# Side-chain substitutions in a minibinder against UPF0235 protein A3I40_04020

The starting design is a 94-residue minibinder that lays its third and fourth helices against strands and adjoining loops of its target, UPF0235 protein A3I40_04020 from the Parcubacteria group. All structures and changes in binding described here are computational predictions, without experimental confirmation.

Target sequence: MKISVKVRTGAREEGVEEIDDNSFLVRVKAEPIDDKANKALLRVLARYFQVTPSVIKIIHGRSSKHKLIDVPLDNGQL

Starting design: SRRRRYFFRRRRRNRNREDLEDIRAIIRSLIREARNARNPRDRRRIYEIYQDAWNYIEEYDEEADADDDGDDDEEDAITIRLFALLQRLYQYLQ

Backbone model:
Amino acid sequence: MKISVKVRTGAREEGVEEIDDNSFLVRVKAEPIDDKANKALLRVLARYFQVTPSVIKIIHGRSSKHKLIDVPLDNGQL
Amino acid sequence: SRRRRYFFRRRRRNRNREDLEDIRAIIRSLIREARNARNPRDRRRIYEIYQDAWNYIEEYDEEADADDDGDDDEEDAITIRLFALLQRLYQYLQ
């Protein structure tokens, strides 16, 4: 499953908000745009989708707050 | 077309939500073209317009984030949906 994500860094609380089908706003506490922010993003998404972080792939926009992400849900949501 | 590319390269200090609606229509039209584009020249043209649109919306979104108002959620929803359309377009250009 491919999802579109906007990441807000430096947030007071972490969470995932579904804006539209397969479109999400994700808040993370980590500071912007480095390995820490991407790592926090994957952790928060993994918890939300109930998968391990290592299976989530950032396909496009790795250095952008707007990312295309692949979440393999065939085992986790069927 | 070149007119779609000119639209995005025309930068304004006055950001306008009506521009975002025009951009949505342009992206949806490009998605229809990309589904059937087999010619490398046409695909390159569409990809260049995609890059211009990405940059325009990202700049709009950065100016909105710098504005410390309190209505960020509505602007986030608009730009998130536009980026979802752009990423759908990107998938056809792979």

On helix 3, binder Tyr50 and Trp54 rest against target His60, and Trp54 also reaches His66. Acidic binder residues pair with target Lys6, Arg8 and Lys65. On helix 4, binder Ile80, Phe83 and Gln87 lie across the target's strands, while Arg81 pairs with target Asp20. Each variant is built on, and compared with, the current lead, meaning the best design up to that point.

## Glutamate 58 to lysine

Binder Glu58, on helix 3, hydrogen-bonds to Ser64 in a target loop. Replacing it with lysine is predicted to weaken binding, and the starting design stays. The variant cannot be placed reliably on the target. Lysine cannot accept a hydrogen bond as glutamate does, and its positive charge may be unwelcome near target Lys65.

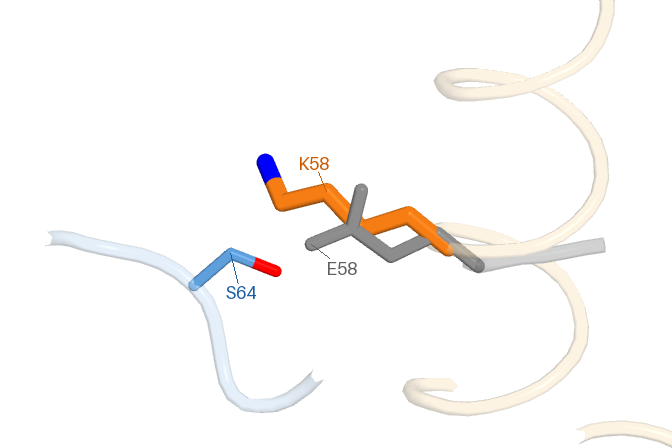
Glutamate 58 to lysine beside target Ser64, with the old side chain in gray, the new one in orange and target residues in blue. In every panel, a dashed line is a polar contact in that particular model; the text goes by what most predictions agree on, which may be fewer bonds.

## Glutamine 87 to leucine

Binder Gln87, on helix 4, lies against target Ser4 and Leu68. Leucine here is predicted to strengthen binding and is carried forward. It touches the same residues, so the gain probably comes from setting a compact hydrocarbon, in place of a polar amide, against target Leu68.

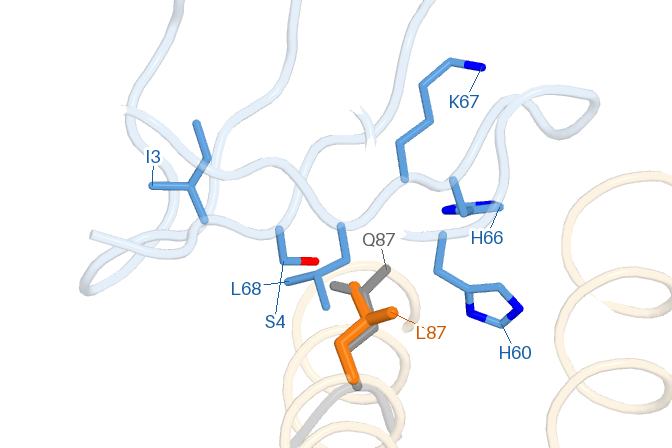
Glutamine 87 to leucine, with target Ser4, His60, His66 and Leu68.

## Glutamate 58 to methionine, isoleucine 80 to aspartate and phenylalanine 83 to tyrosine

In the current lead, Glu58 bonds to target Ser64, Ile80 contacts target Lys6, Ile19 and Leu25, and Phe83 rests on target His66. The triple variant scores far below the lead and is dropped. No dependable binding arrangement emerges. Burying aspartate against nonpolar side chains could be costly, but the three effects cannot be separated.

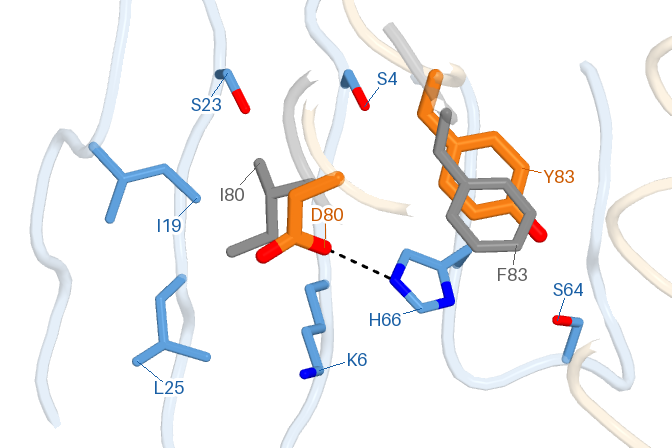
Isoleucine 80 to aspartate and phenylalanine 83 to tyrosine, with target Lys6, Ile19, Leu25 and His66.

## Arginine 81 to phenylalanine, leucine 87 to isoleucine and tyrosine 90 to leucine

On helix 4, Arg81 forms a salt bridge with target Asp20, Leu87 touches target Ser4 and Leu68, and Tyr90 also meets Leu68. The predicted effect is strongly negative, so the lead stands. The variant's position on the target is uncertain. Losing the charge pair and reshaping the side chains around target Leu68 may both contribute.

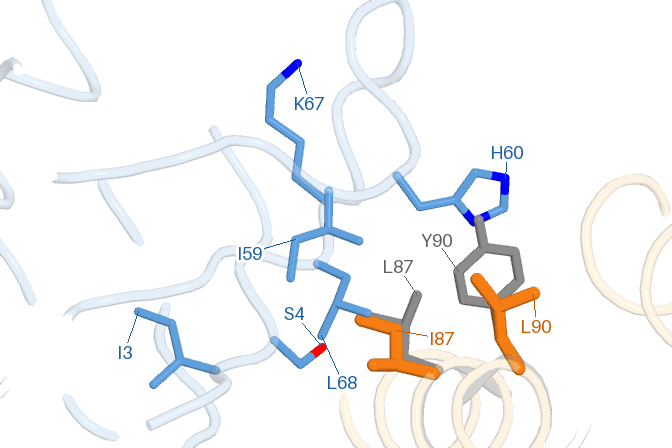
Leucine 87 to isoleucine and tyrosine 90 to leucine, overlaid on the earlier design's pose, with target Ser4, Ile59 and Leu68.

## Tyrosine 90 to phenylalanine

This substitution removes only the hydroxyl from binder Tyr90, which leans on target Leu68. The variant scores level with the current lead and is not adopted. Phe90 keeps the contact, suggesting that the hydroxyl is dispensable. Elsewhere, binder Asp61 loses its salt bridge with target Lys65.

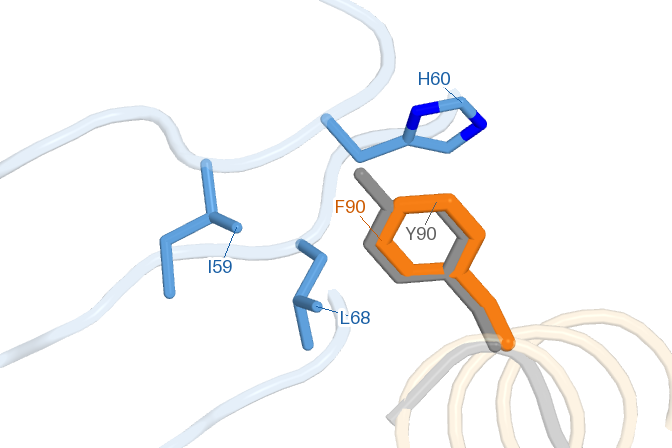
Tyrosine 90 to phenylalanine, with target Ile59, His60 and Leu68.

## Glutamate 33 to alanine and tyrosine 90 to phenylalanine

Binder Glu33, on helix 2, has no lasting contact with the target, whereas Tyr90 touches target Leu68. Predicted binding is essentially unchanged, and neither substitution is kept. Ala33 also stays clear of the interface. Phe90 reaches target Ile59 as well as Leu68, to no evident benefit.

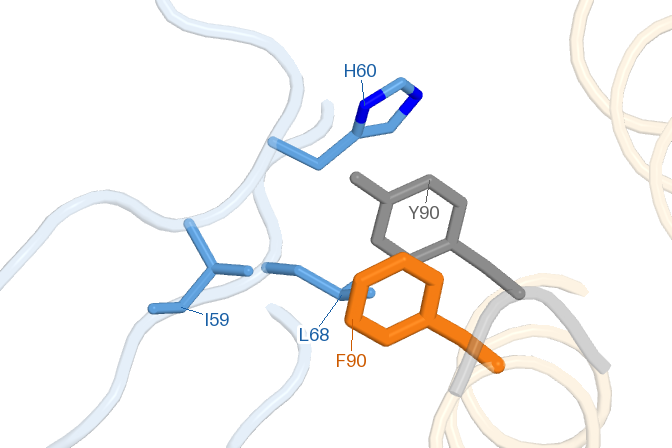
Tyrosine 90 to phenylalanine in the double variant, with target Ile59, His60 and Leu68.

## Phenylalanine 83 to tyrosine and tyrosine 90 to valine

Binder Phe83 and Tyr90 cover target His66 and Leu68, respectively. Changing both is computed to be unfavorable, and the lead is retained. The modelled complex is too uncertain to assign contacts. The added hydroxyl at 83 may fit poorly, or valine may be too short to replace the ring at 90.

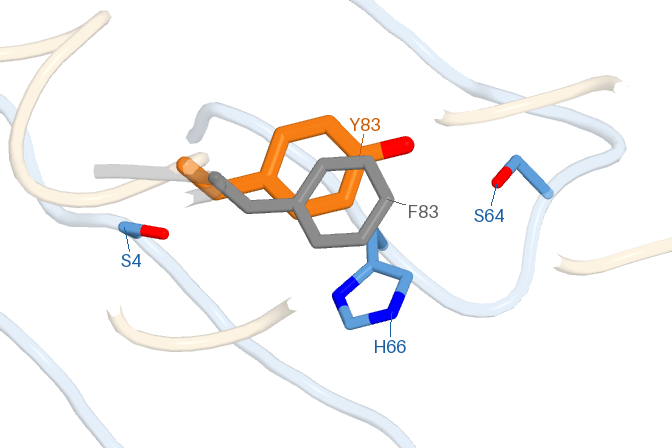
Phenylalanine 83 to tyrosine, with target Ser4, Ser64 and His66.

## Aspartate 76 to glutamate

Binder Asp76, on helix 4, lies against target Lys6 and forms salt bridges with both Lys6 and Arg8. The glutamate variant is predicted to bind more tightly and becomes the current lead. Its partners are the same, so the contacts alone do not explain the gain. The extra methylene may ease the reach to these charges, and glutamate generally suits a helix better.

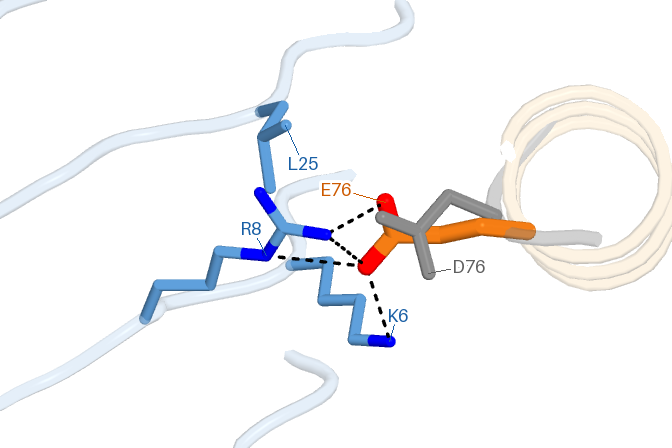
Aspartate 76 to glutamate, with target Lys6, Arg8 and Leu25.

## Aspartate 65 to glutamate

On helix 3, binder Asp65 pairs with target Lys6 and Lys65. Lengthening it to glutamate has a neutral predicted effect, and the lead keeps aspartate. Both salt bridges persist, perhaps because the flexible lysines can adjust to either acid.

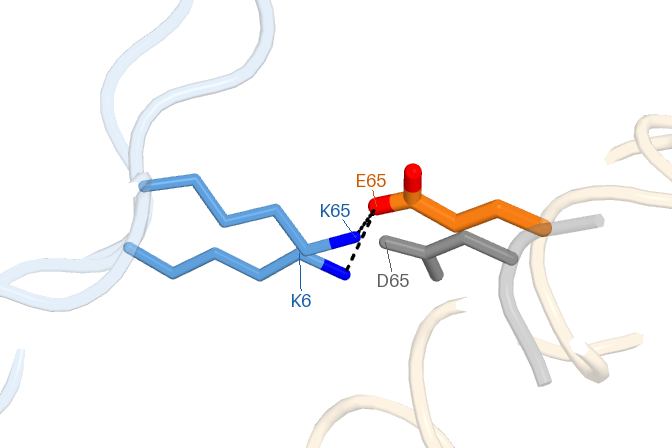
Aspartate 65 to glutamate, with target Lys6 and Lys65.

## Isoleucine 49 to aspartate, glutamate 58 to isoleucine and tyrosine 90 to phenylalanine

Binder Ile49, on helix 3, makes no consistent target contact. Glu58 bonds to target Ser64, and Tyr90 here touches target His60 and Leu68. The combination scores below the current lead and is set aside.

Asp49 remains off the target, Ile58 settles against target His66, and Phe90 meets target Ile59 and Leu68. Binder Trp54 and Asp61 gain packing with target Leu68 and Lys65, respectively. Since Phe90 alone is neutral, the likelier causes are the lost hydrogen bond at 58 or aspartate destabilizing helix 3.

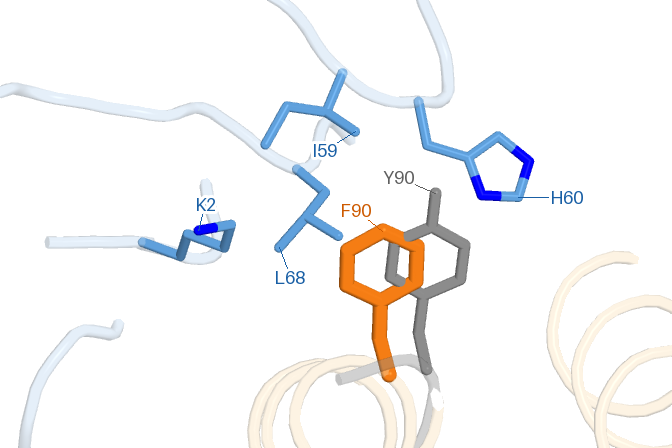
Tyrosine 90 to phenylalanine in the triple variant, with target Lys2, Ile59, His60 and Leu68.

## Tyrosine 50 to phenylalanine, glutamine 51 to glutamate and aspartate 69 to valine

In the current lead, Tyr50 only grazes target His60, while neither its neighbor Gln51 nor the loop residue Asp69 engages the target steadily. Together the substitutions are computed to be favorable, and all three are carried forward.

Phe50 now packs against target His60, Glu51 hydrogen-bonds to it, and binder Trp54 extends to target Lys67 and Leu68. Val69 makes no stable contact. Closer engagement of the histidine is a plausible explanation, though no single substitution can be credited.

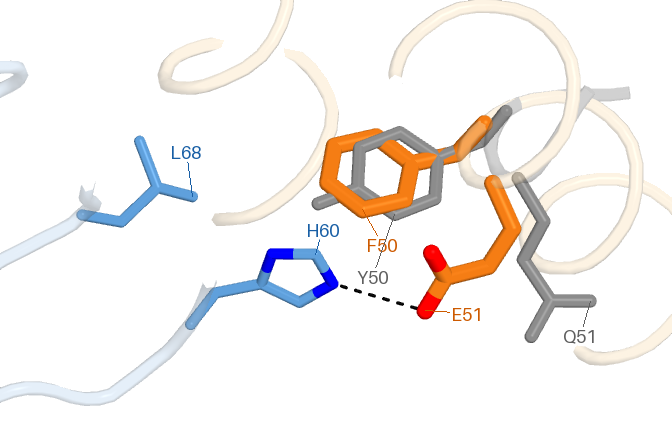
Tyrosine 50 to phenylalanine and glutamine 51 to glutamate, with target His60 and Leu68.

## Aspartate 65 to glutamate and alanine 77 to leucine

Binder Asp65 bridges target Lys6 and Lys65, and Ala77, on helix 4, just brushes target Ile19. The predicted effect of the pair is positive, making this the current lead. Glu65 preserves the salt bridges, and Leu77 packs against target Ile19. Because Glu65 alone is neutral in an earlier lead, the added nonpolar contact is the likelier source, although Leu77 is not tested by itself.

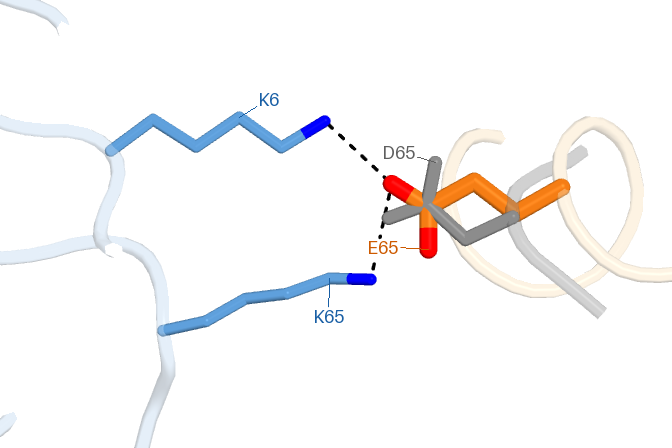
Aspartate 65 to glutamate in the double variant, with target Lys6 and Lys65.

## Arginine 81 to lysine

Binder Arg81 forms a salt bridge with target Asp20. With lysine, the variant scores about the same as the lead, and arginine stays. Lys81 makes only glancing contact with target Ile19 and Asp20, which suggests that a close salt bridge adds little here, at least while the positive charge remains.

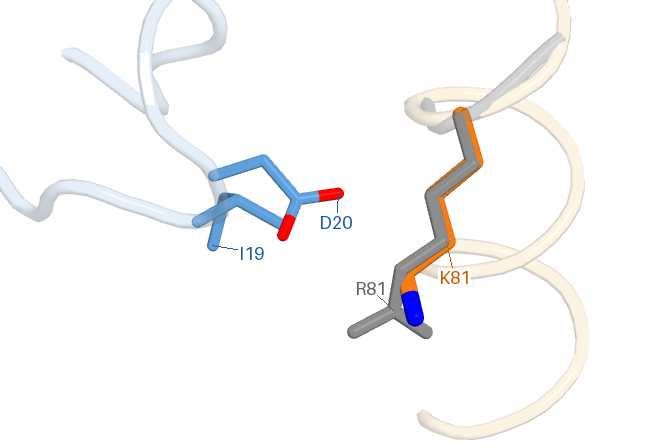
Arginine 81 to lysine, with target Ile19 and Asp20.

## Phenylalanine 50 to histidine, isoleucine 80 to valine and tyrosine 90 to arginine

Binder Phe50 rests on target His60, Ile80 on target Lys6 and Ile19, and Tyr90 on target Ile59 and Leu68. This variant is predicted to bind much more weakly and is discarded.

His50 loses steady contact, Val80 keeps the same partners, and Arg90 moves from the nonpolar pair to target His60. Binder Glu76 newly touches target Leu25. Reduced hydrophobic coverage probably underlies the loss, but each substitution's share is unknown.

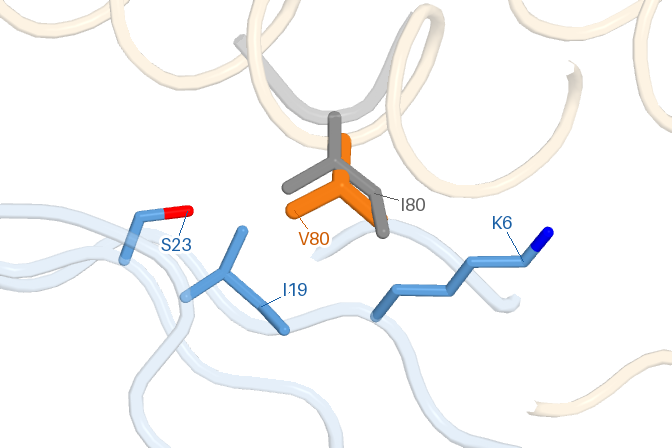
Isoleucine 80 to valine, with target Lys6, Ile19 and Ser23.

## Tryptophan 54 to alanine

Binder Trp54, on helix 3, spans target His60, His66, Lys67 and Leu68. Trimming it to alanine is predicted to weaken binding, so tryptophan is retained.

Ala54 scarcely reaches target His60. Binder Phe50, Glu58 and Asp61 gain packing with target Leu68, Ser64 and His66, respectively. However, the salt bridges from binder Asp61 to target Lys65 and from binder Glu65 to target Lys6 disappear, as does the packing of Glu76 on Lys6. The broad indole appears both to cover the surface and to position its neighbors.

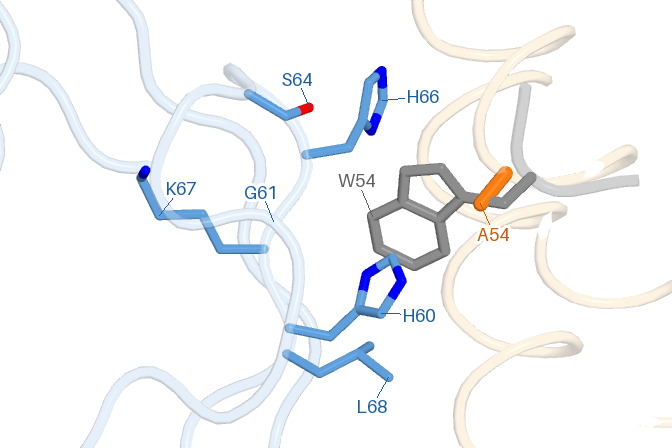
Tryptophan 54 to alanine, with target His60, His66, Lys67 and Leu68.

## Leucine 87 to tyrosine

Binder Leu87 sits against target Lys2, Ile3, Ser4 and Leu68. Tyrosine is computed to be unfavorable, and leucine remains.

Tyr87 packs against target His60, Lys67 and Leu68, and hydrogen-bonds to His60 and the backbone of His66. Meanwhile, binder Glu51 loses its bond to target His60, and Trp54 leaves target His66 and Lys67 while picking up Ser64. Binder Tyr90 and Gln91 gain contact with target His60 and Lys2, respectively. The larger ring seems to make its bonds by displacing useful helix 3 interactions.

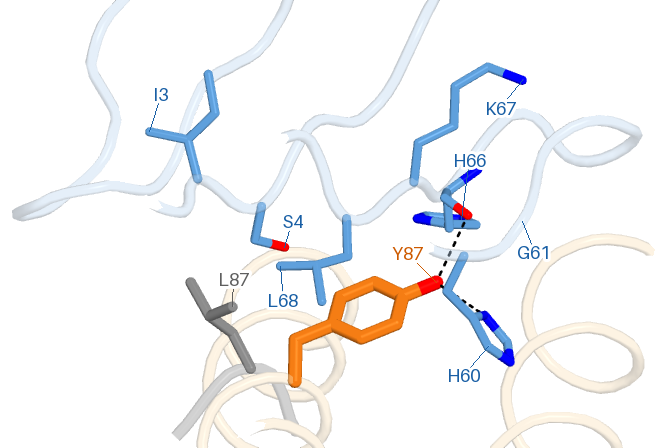
Leucine 87 to tyrosine, with target Ser4, His60, His66, Lys67 and Leu68.

## The resulting design

The best design overall is the lead obtained with aspartate 65 to glutamate and alanine 77 to leucine. It also carries Phe50, Glu51, Val69, Glu76 and Leu87. It is predicted to bind far more tightly than the starting design, and its interface is modelled with confidence.

Final sequence: SRRRRYFFRRRRRNRNREDLEDIRAIIRSLIREARNARNPRDRRRIYEIFEDAWNYIEEYDEEAEADDVGDDDEEELITIRLFALLLRLYQYLQ

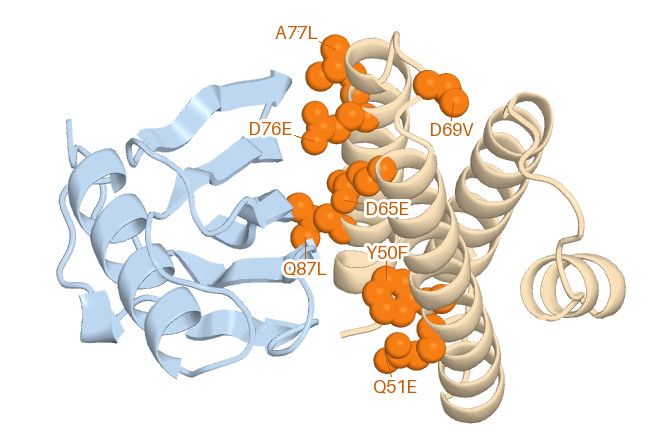
The final complex, with the target in pale blue, the binder in pale orange and side chains that differ from the start as orange spheres.

## What the predictions favor against this target

The predictions favor nonpolar coverage of the target's strands. Around target His60, His66 and Leu68, this means a broad tryptophan at binder position 54, a compact leucine at 87, and either tyrosine or phenylalanine at 90. The best design also has phenylalanines at 50 and 83, and Leu77 and Ile80 against target Ile19, although these are varied only in combinations.

Acidic side chains complement the target's basic patch of Lys6, Arg8 and Lys65. Glutamate is preferred at binder position 76, either acid serves at 65, and Asp61 adds further salt bridges. Binder Glu58 and Glu51 supply hydrogen bonds to target Ser64 and His60, while position 81 tolerates arginine or lysine.

The predictions argue against lysine at binder position 58, alanine at 54, and glutamine or tyrosine at 87. Combinations that put charges at 80 or 90, shrink the ring at 90 or add a hydroxyl at 83 also fare poorly, with individual causes unresolved. A new hydrogen bond offers no assured gain if it displaces existing packing.